A phenylalanine sits on a helix of this target, close to several lysines and arginines: a greasy aromatic ring in charged surroundings, and a demanding spot for any binder. It belongs to Psb28, a photosystem II protein from the cyanobacterial family Anthocerotibacteraceae, known as a factor in assembling that complex. The effects described here are plausible but untested: structures and outcomes alike were computed, not measured.

The target chain, or possibly one domain of it, reads: MVATIQFVAGINEEAKDIKIRGFRNSPRKTAIFSFETPRARNTANKIERMRLSDEEGSLDVTDVRAQFLNGEFAGVECVYEMLTEPEFERFMRFMERYAEANGLEFGRQ

The binder was a nanobody, a single antibody domain, and it began as: EVQLVESGGGLVQAGGSLRLSCVASGITDDLENMAWYRQPPGNERDWVATIFEDWFLYADSVKGRFTVSRDNAKNTLYLQMNSLEPEDTATYYCWDDDNEIWGQGTLVTVSS

Predicted complex (target, then binder):
Amino acid sequence: MVATIQFVAGINEEAKDIKIRGFRNSPRKTAIFSFETPRARNTANKIERMRLSDEEGSLDVTDVRAQFLNGEFAGVECVYEMLTEPEFERFMRFMERYAEANGLEFGRQ
Amino acid sequence: EVQLVESGGGLVQAGGSLRLSCVASGITDDLENMAWYRQPPGNERDWVATIFEDWFLYADSVKGRFTVSRDNAKNTLYLQMNSLEPEDTATYYCWDDDNEIWGQGTLVTVSS
């Protein structure tokens, strides 16, 4: 199963940027996804969650922030909080599969 | 106290290369969560690249051209920038995610 990011079932999205942040003395991690022009165009200001899916199943991200500039849609930012090491490891397996499927430069040194 | 000092910026012609350095001082041993950002003139600060533990990730605009690396012996984060374009003109900032601090920035100007 190809790893995908979707706002609307069946419509694949491509993130403009993906950032990962860690926190000192904590297993907590945060991944921040930015989308400039979501393919789910007619519902961009009503996007309620981002679904990350691969062969292991789906991860739902509900912290979704639509951005507007001068009353017009400018993008979407999604914030995925991971509180434990197993959650982060699961997410990183998704990221490896997603990057491979989409030609992104993501990896391990 | 932790401080980050960027260096290596300058004027370069399109197609050229630069290597930026970010030296951390006052650290404990936590150069594992670092990133580069850039702020083009008159614009917002944009994410460029992240090194997180053994992982790396690049913004789409710089993939294949920029490489982030770390030298733990020198407490230094590097950004190797190749095939520079005028659109890469910006002040480049180092960010330490663990301590939530910014460096002062180093200016990169790419002329056509």

Numbering simply runs along each chain as shown, not by an antibody scheme. The phenylalanine is the target's F88. Around it lay the target's I20, R21, G22 and K29, with M92 further along the helix and a stretch from E105 to Q109 at the chain's end. The binder met this surface mostly with its second loop, CDR2. There F52 rested against R21, G22, K29 and F88, while W55, F56 and L57 covered F106 and its neighbours. The binder's D54 formed a salt bridge with the target's R108, and D97, in the third loop (CDR3), formed one with R21. Each variant below was built on the best design so far, called the template, and judged against it.

The edit F52L replaced an aromatic ring in CDR2 with a smaller, branched aliphatic chain. The variant was more likely to bind, by the model, and became the template. F52 had touched the target's R21, G22, K29 and F88; L52 kept K29 and F88, gave up R21 and G22, and reached I20. A plausible reason is that leucine's smaller, purely aliphatic side chain suited the greasy pair I20 and F88. Elsewhere, the binder's D98 gained a hydrogen bond to the backbone of the target's R24, though F56 lost its contacts with E105 and F106.

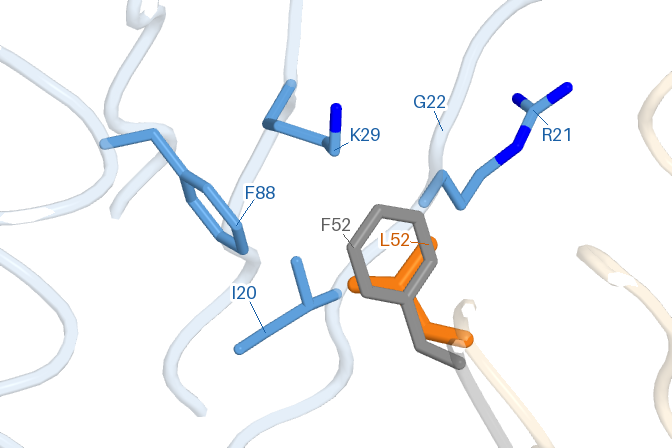
Close-up of F52L, with the old side chain in gray, the new one in orange, and the target's I20, R21, G22, K29 and F88 in blue. Each close-up shows one of several predicted models, with close polar atoms joined by dashes; the text counts only contacts that most of the models share.

D98E, in CDR3, lengthened an acidic side chain by one carbon and kept its charge. By the model this variant was less likely to bind, and the template stood. D98 had packed against the target's R24 and hydrogen-bonded to its backbone. E98 still packed there and gained a salt bridge with R24, but the bond to the backbone was gone. Perhaps the shorter acid was simply the better size for this spot, and the new salt bridge did not make up for the loss.

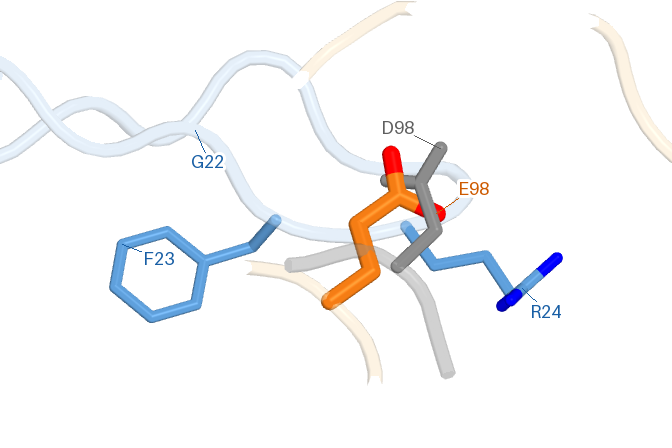
Close-up of D98E beside the target's G22, F23 and R24.

With E53W, a bulky, neutral aromatic took the place of an acid in CDR2. The variant was much less likely to bind, by the model, and was not carried forward. E53 had held a salt bridge with the target's K29. Tryptophan has no charge with which to replace it, which may explain part of the drop; beyond that, the new side chain could not be placed with confidence, so its contacts teach little.

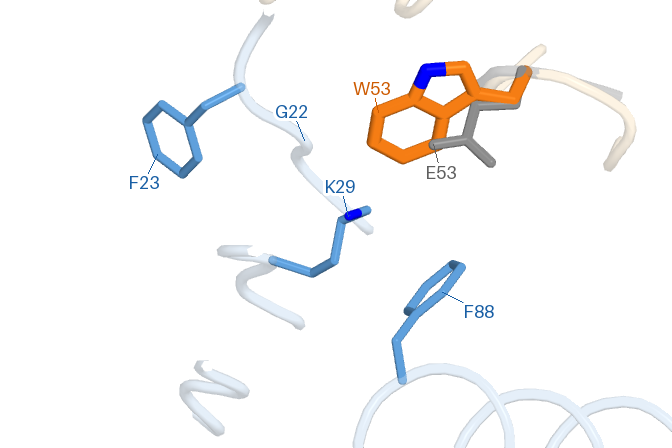
Close-up of E53W beside the target's G22, F23, K29 and F88.

N99Y put a large aromatic where CDR3 had a small polar residue. The model saw no real difference in how likely the variant was to bind, so the template stayed. N99 had made only slight contact with the target's R24, whereas Y99 packed against it and formed a hydrogen bond. The added contacts brought no predicted gain, perhaps because this position lay at the margin of the interface.

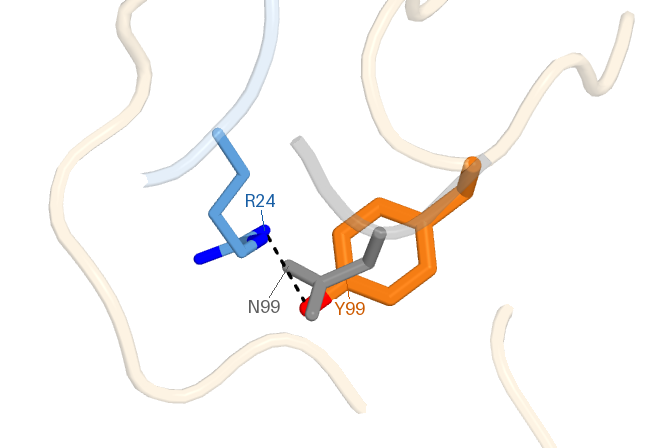
Close-up of N99Y beside the target's R24.

N33S/E53R joined a small polar swap in CDR1, the first loop, to a reversal of charge in CDR2. Together the edits made the binder more likely to bind, by the model, and both went into the template. S33 touched the target's G22 just as N33 had. E53 had paired with K29; R53 paired instead with the target's E85 and packed on F88, although its positive charge now sat close to that of K29. The binder's E32 took over the salt bridge with K29. The charges suggest a reason: arginine could answer the acidic E85 while E32 answered the lysine. Since the edits came together, the gain cannot be assigned to either one.

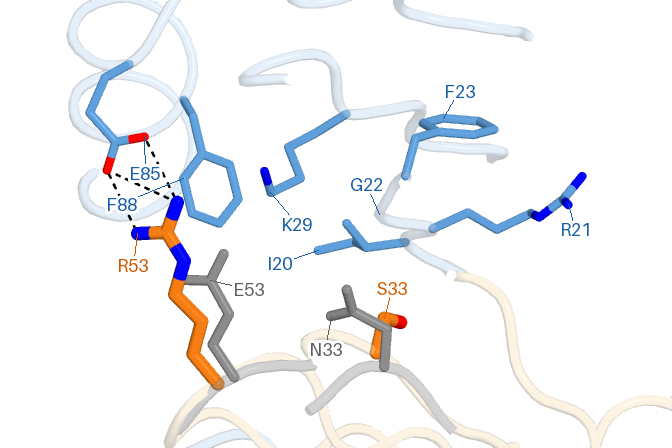
Close-up of E53R and N33S beside the target's I20, R21, G22, F23, K29, E85 and F88.

Y58L, near the end of CDR2, exchanged a tyrosine for a smaller aliphatic residue. This variant was more likely to bind, by the model, and the edit was kept in the template. Y58 had packed against the target's E105. L58 did the same and added a hydrogen bond between the two backbones. Possibly the smaller side chain let the chains settle closer here. The binder's D97 also gained a hydrogen bond to the backbone of G22, while F56 lost its contact with Q109.

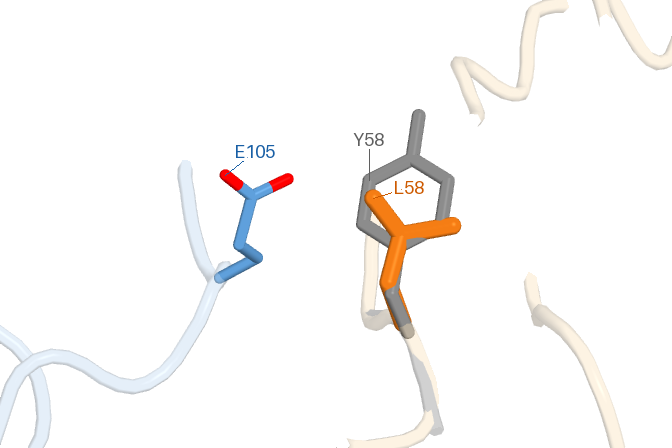
Close-up of Y58L beside the target's E105.

F56L again swapped an aromatic for leucine, two positions earlier in CDR2. The result was less likely to bind, by the model, and F56 remained. That ring had covered the target's E105, F106, G107 and R108, and its backbone had bonded to that of G107. L56 kept the backbone bond, but its only packing was on Q109. The likely cost was the broad, greasy face of the ring, which leucine is too small to replace.

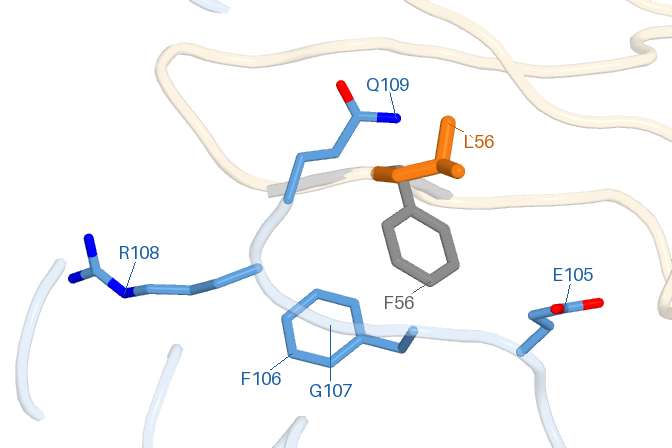
Close-up of F56L beside the target's E105, F106, G107, R108 and Q109.

L52F/W55Y brought back the original phenylalanine at 52 and traded the tryptophan at 55 for a tyrosine. By the model the variant was much less likely to bind, and neither edit was kept. F52 touched the same I20, K29 and F88 as L52. Y55 lost the contact W55 had made with the target's F88 but gained a hydrogen bond to R108. Away from the edits, E32 lost its salt bridge with K29 and R53 its packing on F88. Those losses may account for much of the drop, but the pair alone cannot show which edit caused them.

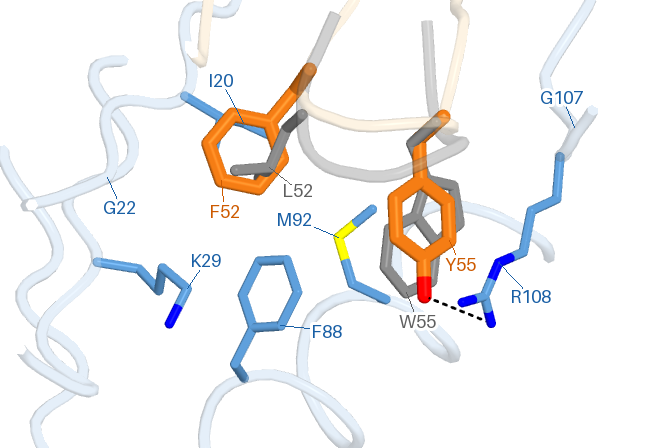
Close-up of W55Y and L52F beside the target's I20, G22, K29, F88, M92, G107 and R108.

L52F alone separated that pair. It too was much less likely to bind, by the model, and L52 stayed. F52 kept all of leucine's contacts and added G22, yet E32 again lost its bridge to K29 and R53 its packing on F88. The larger ring probably crowded its neighbours. This edit was therefore enough to bring a large drop by itself, and the effect of W55Y remained unsettled.

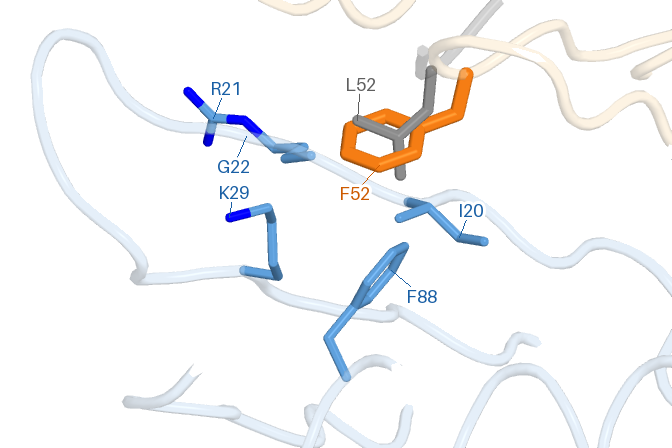
Close-up of L52F beside the target's I20, R21, G22, K29 and F88.

D54E lengthened the acid in CDR2 that faced the target's R108. The variant was about as likely to bind as the template, by the model, which therefore did not change. E54 preserved both the salt bridge with R108 and the backbone hydrogen bond with Q109, and it packed on R108 as well. Either acid carries the negative charge that the arginine calls for, which may be why the extra length made no difference.

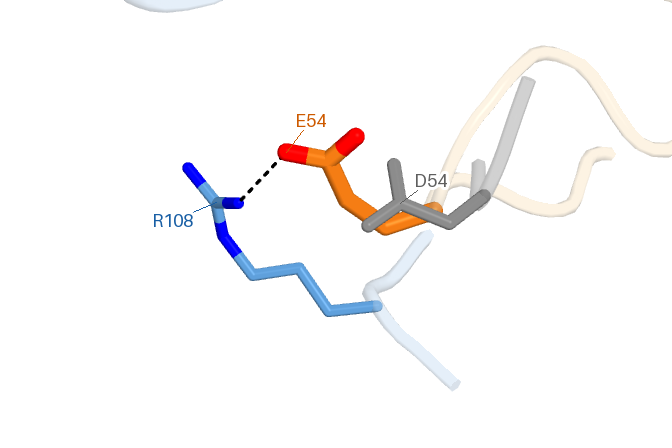
Close-up of D54E beside the target's R108.

L52F/D98E combined the ring at 52 with the longer acid at 98. It was less likely to bind, by the model, and was set aside. F52 touched I20, R21, G22, K29 and F88, more of the target than L52 had. E98 still packed on R24 but lost the hydrogen bond to its backbone, and D97 lost its own bond to the backbone of G22. The likeliest reading is that wider contact at 52 did not repay those losses, though the shares of the two edits cannot be separated here.

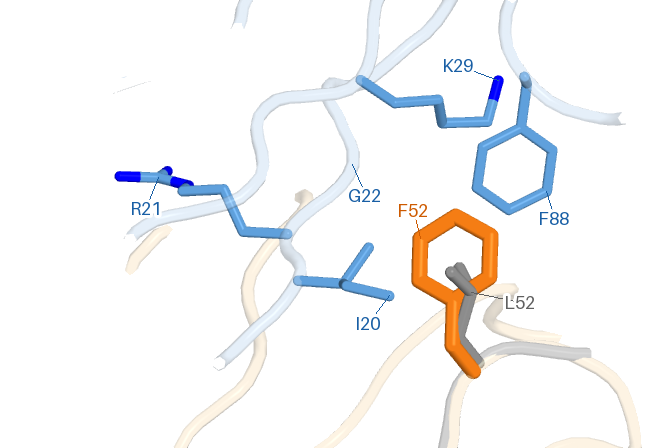
Close-up of L52F beside the target's I20, R21, G22, K29 and F88.

R53K/L58F kept the positive charge at 53 and placed an aromatic at 58. The model rated the variant much less likely to bind, so R53 and L58 stayed. K53 held the salt bridge with the target's E85 but no longer packed on F88. F58 matched L58 contact for contact, with the same packing and backbone bond to E105. Losing the packing on F88 may have hurt, but with two edits made at once the blame cannot be divided.

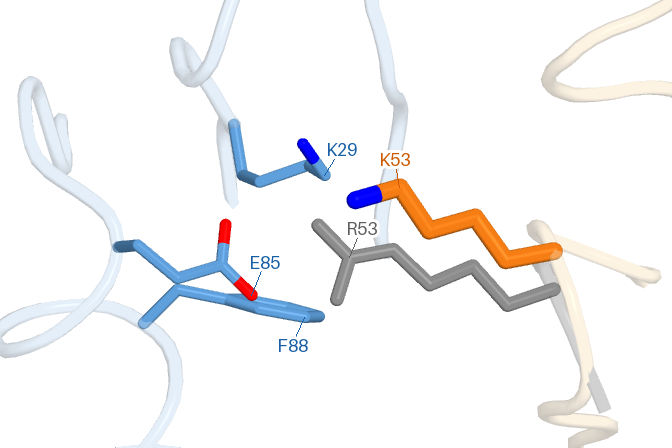
Close-up of R53K beside the target's K29, E85 and F88.

D97I turned an acid in CDR3 into a greasy residue. The variant was much less likely to bind, by the model, and D97 was retained. Both residues packed on the target's R21 and G22, but isoleucine could form neither the salt bridge with R21 nor the hydrogen bond to the backbone of G22. An uncharged side chain facing an arginine is the probable weakness.

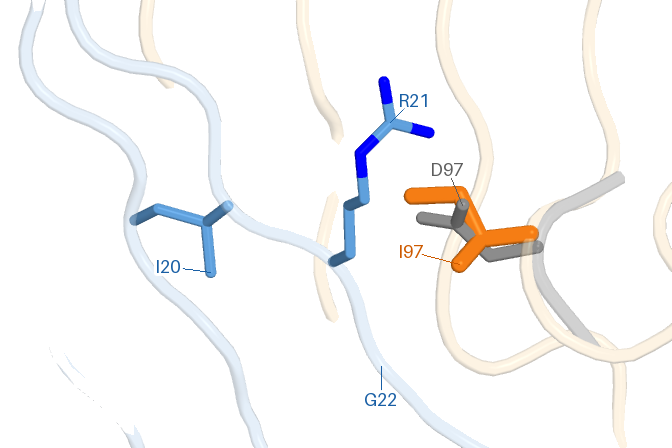
Close-up of D97I beside the target's I20, R21 and G22.

L57F enlarged a greasy side chain in the middle of CDR2. It was much less likely to bind, by the model, and was not adopted. F57 kept L57's contacts with I20 and F106 and even added M92. The contacts therefore do not explain the drop; a ring too large for the space is one possibility.

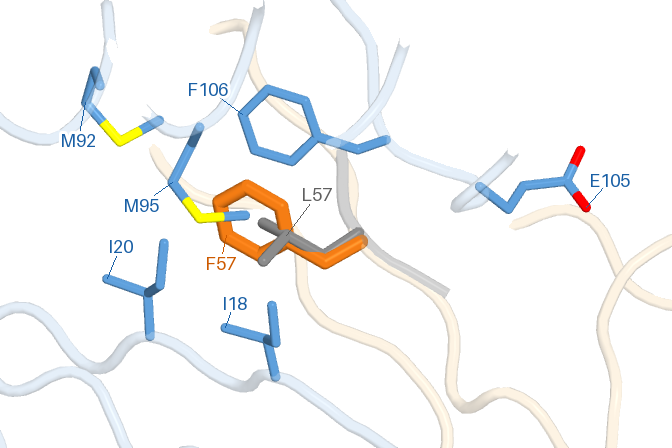
Close-up of L57F beside the target's I18, I20, M92, M95, E105 and F106.

R53N replaced the arginine with a short, neutral, polar residue. By the model this variant was much less likely to bind, and the template kept R53. N53 made no steady contact with the target, so both the salt bridge with E85 and the packing on F88 disappeared. Asparagine has neither the charge nor the length of arginine, which fits the loss.

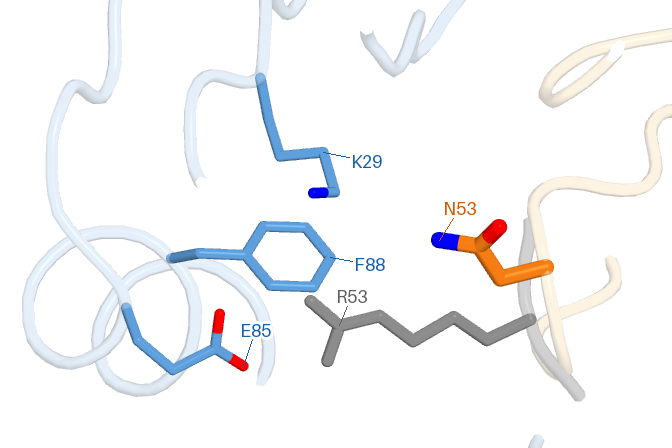
Close-up of R53N beside the target's K29, E85 and F88.

E32D shortened the acid in CDR1 that paired with K29. The variant was less likely to bind, by the model, and E32 was kept. D32 preserved the salt bridge and added contacts with G22, F23 and R24, including a hydrogen bond to the backbone of F23. On contacts alone it should have done well, so the drop remains unexplained.

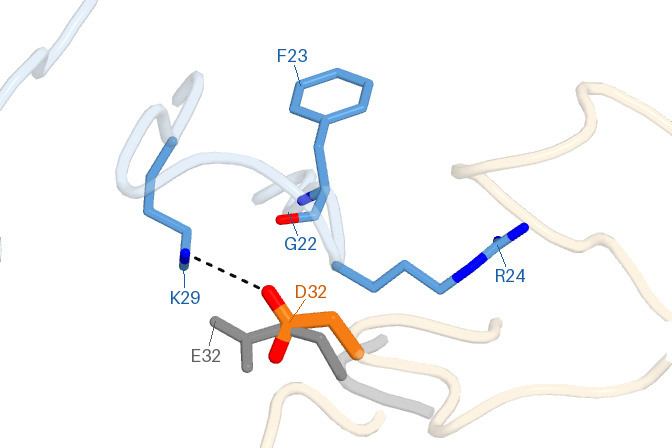
Close-up of E32D beside the target's G22, F23, R24 and K29.

The best design was thus the template that carried F52L, N33S/E53R and Y58L. It was much more likely to bind than the starting nanobody, by the model, and its sequence is: EVQLVESGGGLVQAGGSLRLSCVASGITDDLESMAWYRQPPGNERDWVATILRDWFLLADSVKGRFTVSRDNAKNTLYLQMNSLEPEDTATYYCWDDDNEIWGQGTLVTVSS

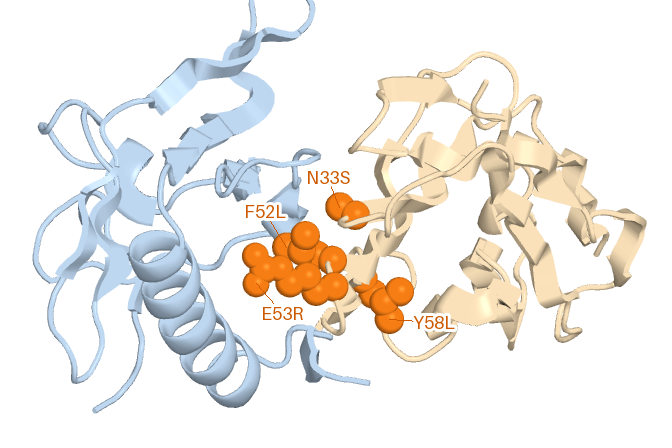
The whole final complex, with the target in pale blue, the binder in pale orange, and the side chains that differ from the start as orange spheres.

Taken together, the predictions favor a binder that meets this target mainly through CDR2, with acids from the other loops facing its basic residues. Position 52 favored leucine against I20, K29 and F88; phenylalanine did worse there in every variant, even when it touched more. Position 57 likewise favored leucine over phenylalanine. Position 56 was the reverse, favoring an aromatic ring over F106 and its neighbours. Size had to be matched place by place, not raised everywhere.

At 53, arginine looked best, reaching both E85 and F88. Asparagine and tryptophan were poor there, while lysine was tried only alongside L58F, and arginine itself arrived with N33S, whose own effect is unknown. At 58, leucine was favored over tyrosine; phenylalanine's standing is unclear for the same reason as lysine's. W55 is best left in place, since tyrosine was never tested there alone.

The basic residues called for acids: position 97 favored aspartate over isoleucine against R21, and position 54 accepted either acid against R108. Length mattered more at 98, where aspartate was favored, and at 32, where glutamate was. What the predictions advise against is giving up charge opposite R21, putting a phenylalanine at 52 or 57, and counting contacts as if each were a gain: N99Y, L57F and E32D all added some, and none was predicted to bind better.